Researcher: The target is a DUF3427 domain-containing protein from the Bacteroidota/Chlorobiota group, possibly just one domain of it: MAENKELNTELLFIDLIKSEQNFSPTTMYNDYAIREDLFHWQSQNAARPDTGKGLSYIRHQEDGKHILLFIREQKKDEFGNTMGYVFIGEGNFQKSTGSKPMNIQWALAEPLPHYLWNASAKLALG

The starting design is a 63-residue minibinder: DEEEAYEEWRETMEELIDLFEDGEITFRELAEAVARAASDYSEKPGGDVDAMSDAFEYAEENR

Folding the sequences together gives this model.
């Protein structure tokens, strides 16, 4: 019998630079920093704001749910080595638009590391 | 193999959650350990974002 323990937490793993072989140019712009302390994230395709997982993102503060953001610049560096994820903090829901998928803005208590902010800004300008 | 890597990732997640709930690590230490474990798993066959997320959902249901 498994113990009934609940952390009430969701982990979001995000690559800022996505492989062009696996993603379209528009998909590459779905996850980016709006400000050093405000991060735009596009949900899974099934998420909708009125039920299930999508609603839980909107209501996470009321539900005591923690959203943890783990970001890396890209999967492979210029030498072909896998890059590591960095925990950038808990996300706090600010705003969502759309459905299937949702576009969510997560506020961060501390700003993104500068190298991640710079990487995200370059993708947004490109 | 892919199944072995996924099970190791899942077991690591369960252990880290238990350590946090027992008060042995802080929430920050938990998050940083998860980041390291995810980085290691992503180097292995089948270690993609979807697989990483599935393990945590399993722990939520079966902890």
């Amino acid at each position: 019998m498994a113990e009934n323990k609940e952390l009430n937490t969701e982990l979001l793993f995000i690559d800022l630079i996505k492989s062009e072989q696996n993603f379209s140019p528009t998909t590459m712009y779905n996850d980016y920093a709006i400000r050093e302390d405000l991060f735009h994230w596009q949900s899974q395709n099934a998420a909708r704001p009125d039920t299930g997982k999508g609603l839980s993102y909107i209501r996470h503060q009321e539900d005591g749910k923690h959203i943890l953001l783990f970001i890396r610049e890209q999967k492979k560096d210029e030498f072909g080595n896998t890059m590591g994820y960095v925990f950038i903090g808990e996300g706090n829901f600010q705003k969502s638009t759309g459905s299937k998928p949702m576009n969510i803005q997560w506020a961060l208590a501390e700003p993104l590391p500068h190298y991640l902010w710079n990487a995200s800004a370059k993708l947004a300008l490109g | 193999d892919e199944e072995e890597a996924y099970e190791e990732w899942r077991e690591t997640m369960e252990e880290l959650i238990d350590l946090f709930e027992d008060g042995e690590i802080t929430f920050r230490e938990l998050a940083e350990a998860v980041a390291r474990a995810a980085s290691d798993y992503s180097e292995k066959p089948g270690g993609d974002v979807d697989a990483m997320s599935d393990a945590f959902e399993y722990a939520e249901e079966n902890r």

Where does it sit?

Modeller: On a largely hydrophobic patch of target strands carrying L11, F13, L68, F70 and F87, bordered by loop residues such as L7 and Y85. The binder's second helix lies across the patch, with its first and third helices also making contact. All structures and binding outcomes here are computed estimates, and none has been measured.

Researcher: What does D22N do?

Modeller: The prediction stays level, so the starting design remains the current lead. The replacement removes a negative charge from the binder's first helix, where neither side chain has a lasting contact with the target. Binder F56 loses its contact with target L7, at no apparent cost.

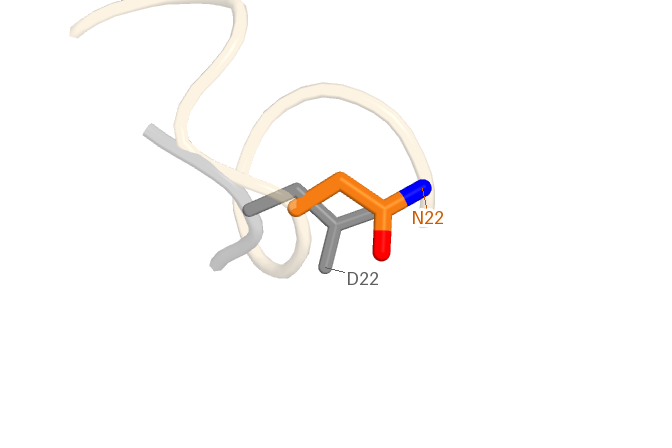
D22N, with the old side chain gray and the new one orange; target residues, blue in close-ups, are too distant to appear here. Dashes in these pictures mark polar contacts in a single prediction; the text follows the consensus of the predictions, so the two can differ.

Researcher: And M52I, in the third helix?

Modeller: It is expected to make no real difference and is not kept. Methionine lies against target F13 and Y85, while the shorter, branched isoleucine reaches only F13. A new salt bridge between binder D54 and target K53 may offset that loss.

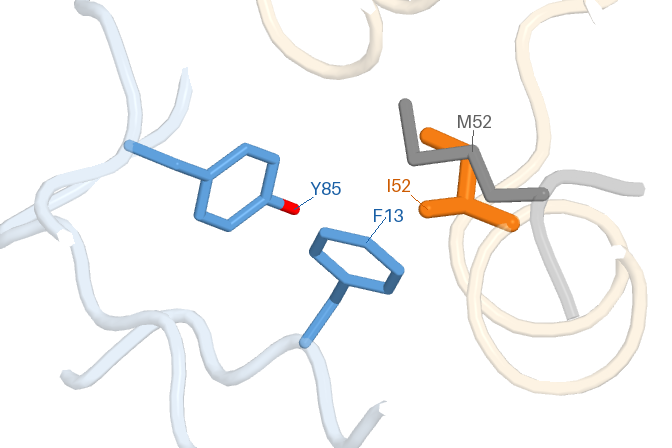
M52I with target F13 and Y85.

Researcher: How does R28D fare?

Modeller: This mutant comes out behind in the prediction. The arginine, in the second helix, only grazes target F87, and with aspartate the binder has no reliable placement. A short, negative side chain is probably a poor neighbour for that aromatic ring.

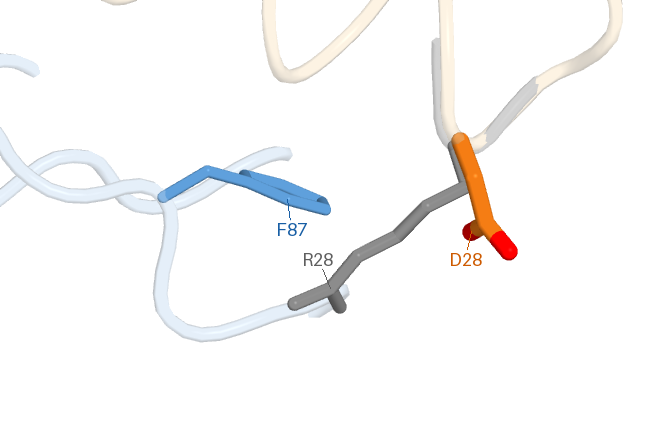
R28D with target F87.

Researcher: What about F27N, next door?

Modeller: It is expected to be a far weaker binder. The phenylalanine rests against target H66, L68 and E90, and the mutant yields no trustworthy arrangement of the complex. A small, polar asparagine presumably cannot replace the ring's broad hydrophobic surface.

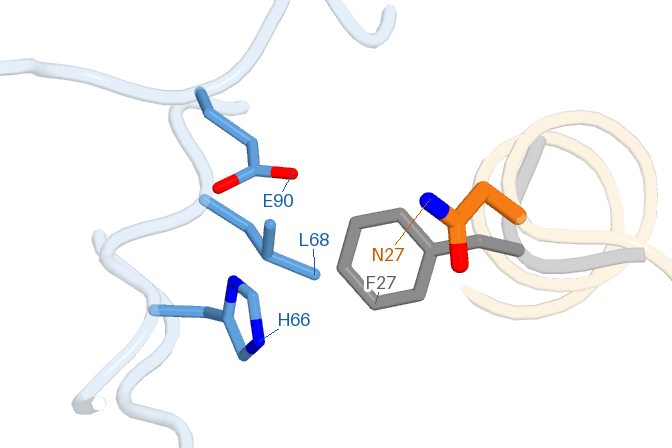
F27N laid onto the earlier design's pose, with target H66, L68 and E90.

Researcher: Further along that helix, A35L?

Modeller: That is expected to hurt badly. Alanine sits directly against target F70, and with leucine it becomes unclear how the binder docks. The likely reason is that the helix lies too close to the strands here to admit a larger side chain.

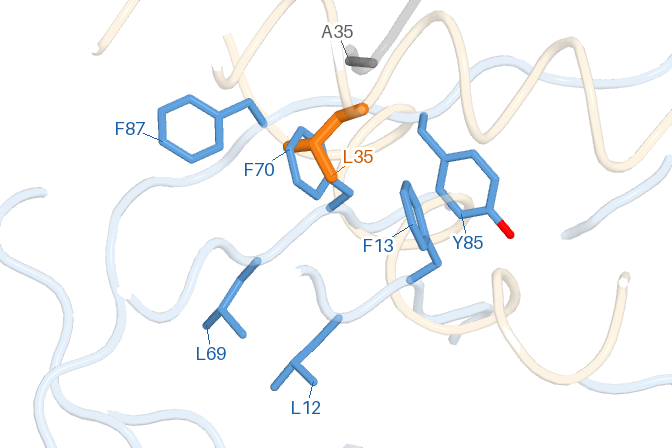
A35L laid onto the earlier design's pose, with target residues including F13, F70, Y85 and F87.

Researcher: What happens with E60G?

Modeller: The predicted result is a tie, and the current lead stays. This third-helix glutamate has no consistent target contact, and glycine only brushes target N4, K5 and E6. Binder S53 gains packing and a backbone hydrogen bond with target M1, but binder E21 comes near the like-charged target E6, so the effects may cancel.

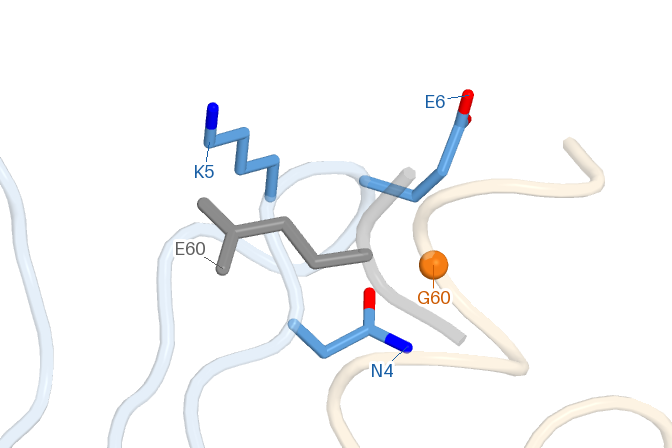
E60G with target N4, K5 and E6.

Researcher: And F56Y, in the same helix?

Modeller: A weaker binder is expected. Phenylalanine nestles against target L7, T9, E10 and L11, whereas the tyrosine mutant cannot be positioned with confidence. The added hydroxyl may lack room or a hydrogen-bond partner.

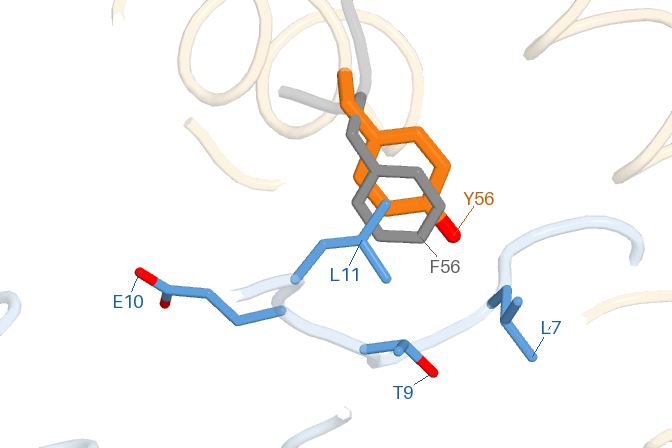
F56Y with target L7, T9, E10 and L11.

Researcher: What about F56V?

Modeller: It comes out behind the current lead in the prediction. Valine retains only the contact with target L11, and binder F27 loses target H66. Together with tyrosine, this suggests that the spot needs both the reach of a ring and a nonpolar tip.

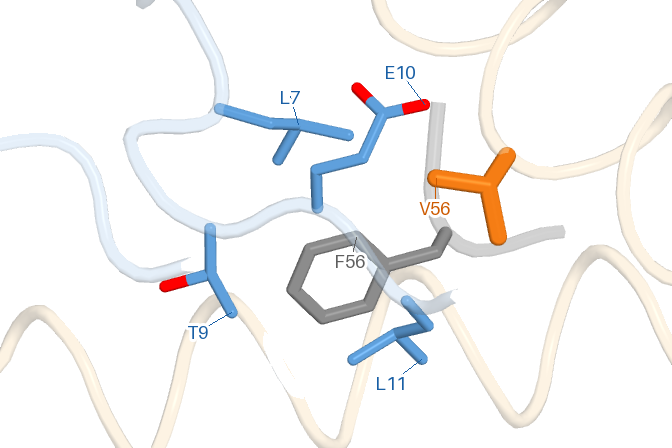
F56V with target L7, T9, E10 and L11.

Researcher: What does G47A do?

Modeller: It is expected to help, and the mutant becomes the current lead. The contacts don't explain why. Glycine, in the loop between the second and third helices, skims target K75, and alanine has no persistent contact. Binder V34 even loses target F13, and binder F56 loses target L7. Alanine allows fewer backbone conformations, so it may steady the loop.

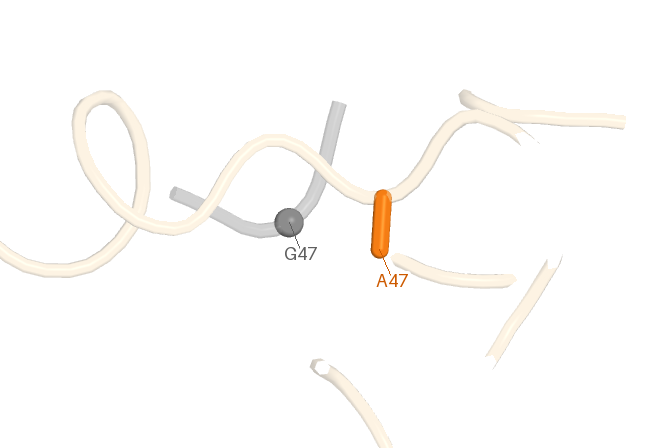
G47A, with no target residue near enough to draw.

Researcher: And D22N on this background?

Modeller: This time it comes out behind in the prediction and is dropped. Neither residue holds a contact with the target, so the interface offers no explanation. A replacement that looks neutral in one design need not be neutral in another.

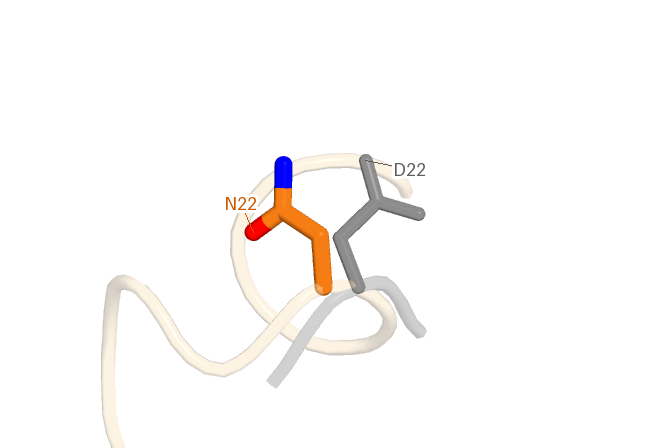
D22N, with no target residue within drawing range.

Researcher: Back in the second helix, how does A38L do?

Modeller: The prediction puts it far behind. Alanine tucks against target F13, and leucine leaves the binding mode uncertain. As at binder position 35, extra bulk probably prevents the helix from lying close.

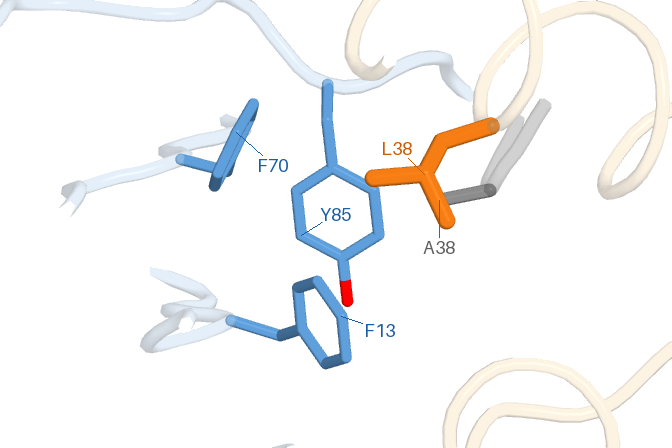
A38L with target F13, F70 and Y85.

Researcher: What about A31W?

Modeller: It is expected to hurt. Alanine touches target F87, while tryptophan spreads over L7, T9, L11, L68, F70 and F87, and the binder shifts on the target. The large ring seems to gain those contacts by displacing a better overall fit.

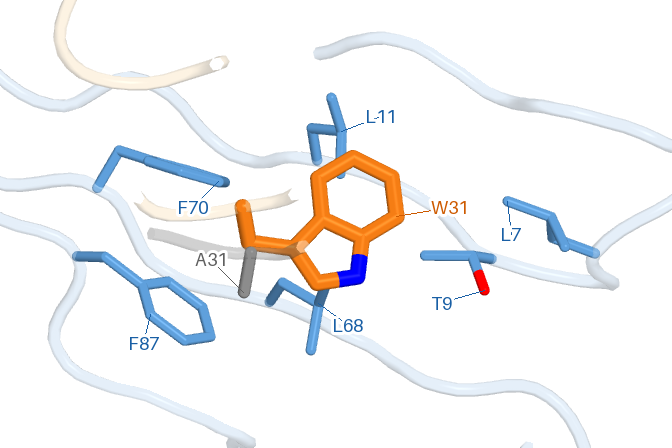
A31W with target L7, T9, L11, L68, F70 and F87.

Researcher: And A35G?

Modeller: Predicted binding is about unchanged, so alanine stays. Its packing against target F70 gives way to glancing contact with F70 and Y85. Since glycine is tolerated and leucine is not, being small appears to matter more than the methyl group itself.

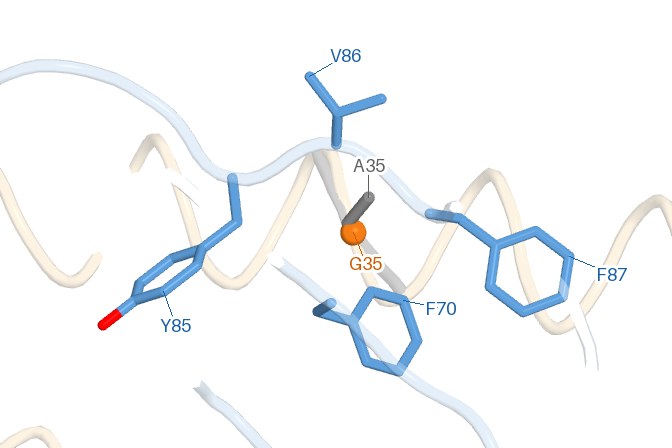
A35G with target F70, Y85, V86 and F87.

Researcher: How does R28H compare?

Modeller: It comes out ahead in the prediction and joins G47A in the current lead. Arginine by now rests against target F87, and histidine does too. With the partner unchanged, the reason is uncertain, but a compact ring may fit the phenylalanine better than a long, flexible, charged chain.

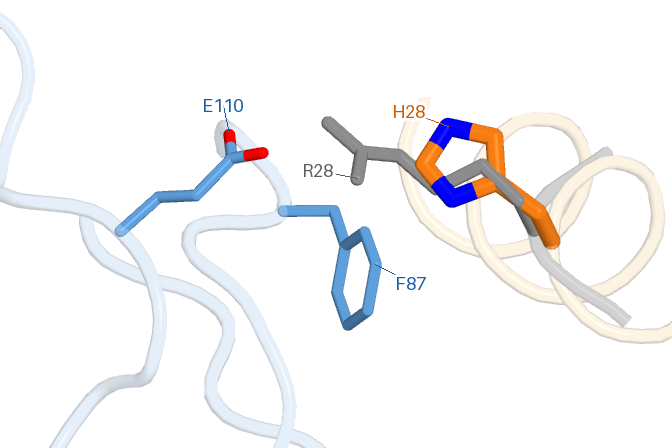
R28H with target F87 and E110.

Researcher: Then what does H28W do?

Modeller: This mutant is expected to be a weaker binder. Tryptophan still meets target F87, and binder L30 picks up target L7, so no lost contact accounts for it. The larger ring may simply fit less comfortably.

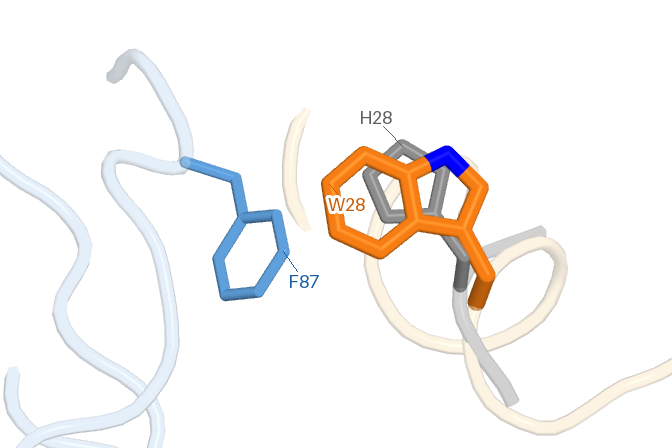
H28W with target F87.

Researcher: What about A31Y?

Modeller: It falls far behind in the prediction. Where alanine touches target F87, tyrosine also reaches T9, L11, L68 and F70. Binder E60 gains a hydrogen bond to the backbone of target N8, but binder F27 loses target H66, and binder E57 approaches the like-charged target E10. As with tryptophan, a large ring here probably disturbs the surrounding fit.

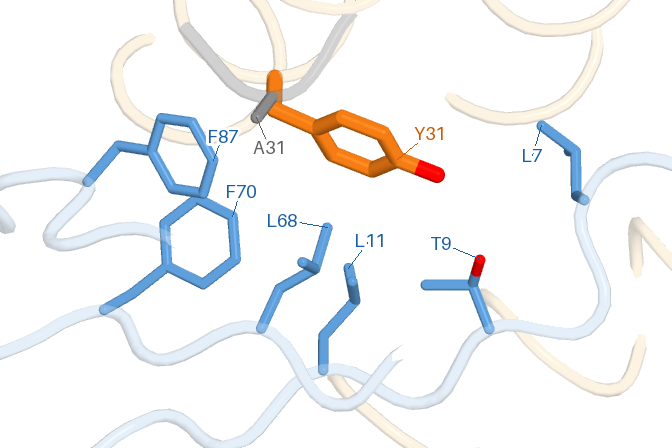
A31Y with target T9, L11, L68, F70 and F87.

Researcher: And H28A?

Modeller: That is expected to hurt a great deal. Alanine cannot maintain histidine's contact with target F87, and the binder moves, with its F27 gaining target E90. Taken together, the replacements at this position suggest that it needs enough side chain to cover F87, with a modest ring fitting best.

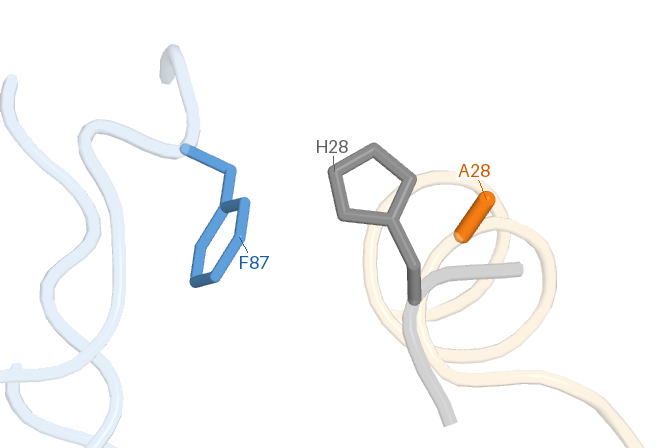
H28A with target F87.

Researcher: What does E60Q do?

Modeller: It is expected to be a stronger binder and becomes the current lead. The glutamate, once without a steady contact, now lies against target L7 and T9 and hydrogen-bonds to the T9 backbone. Glutamine keeps all that and adds a bond to the backbone of target N8. Its amide can donate as well as accept hydrogen bonds, which plausibly suits this stretch of exposed backbone.

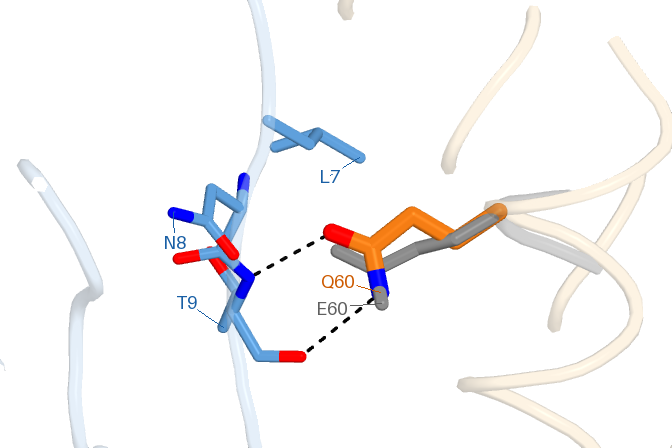
E60Q with target L7, N8 and T9.

Researcher: Which design is best overall?

Modeller: R28H+G47A+E60Q, which comes out far ahead of the start in the prediction and has a confidently modelled interface. Its sequence is: DEEEAYEEWRETMEELIDLFEDGEITFHELAEAVARAASDYSEKPGADVDAMSDAFEYAQENR

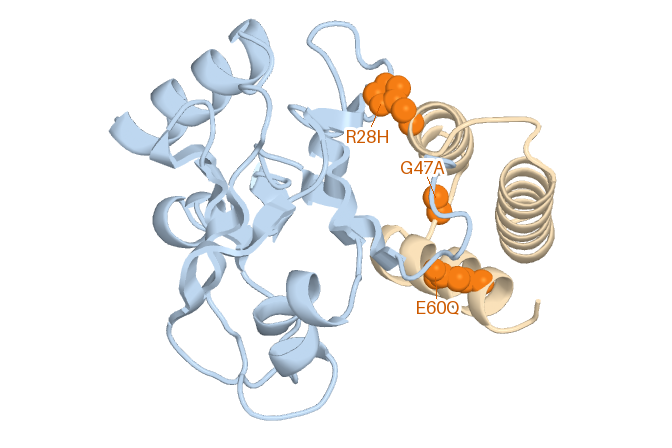
The final complex, with the target pale blue, the binder pale orange and the side chains that differ from the start as orange spheres.

Researcher: So what does this target want from a binder?

Modeller: The predictions favor a helix lying close against the hydrophobic strands, with small side chains at binder positions 31, 35 and 38 facing target F87, F70 and F13. Around these they favor phenylalanine at binder 27 against target H66 and L68, phenylalanine at binder 56 against target L7, T9 and L11, and histidine at binder 28 against target F87. Glutamine is preferred at binder 60 for bonding to the target backbone, and alanine in the loop at 47, despite its lack of contact.

Binder S39, S42 and E57 make polar contacts with the target's Y85 backbone, R72 and K53, respectively, though no mutant tests their worth. The things to avoid are bulk at the close-packed alanines, smaller or more polar substitutes for those phenylalanines, and a short or oversized side chain at binder 28. Touching more of this target does not by itself improve predicted binding.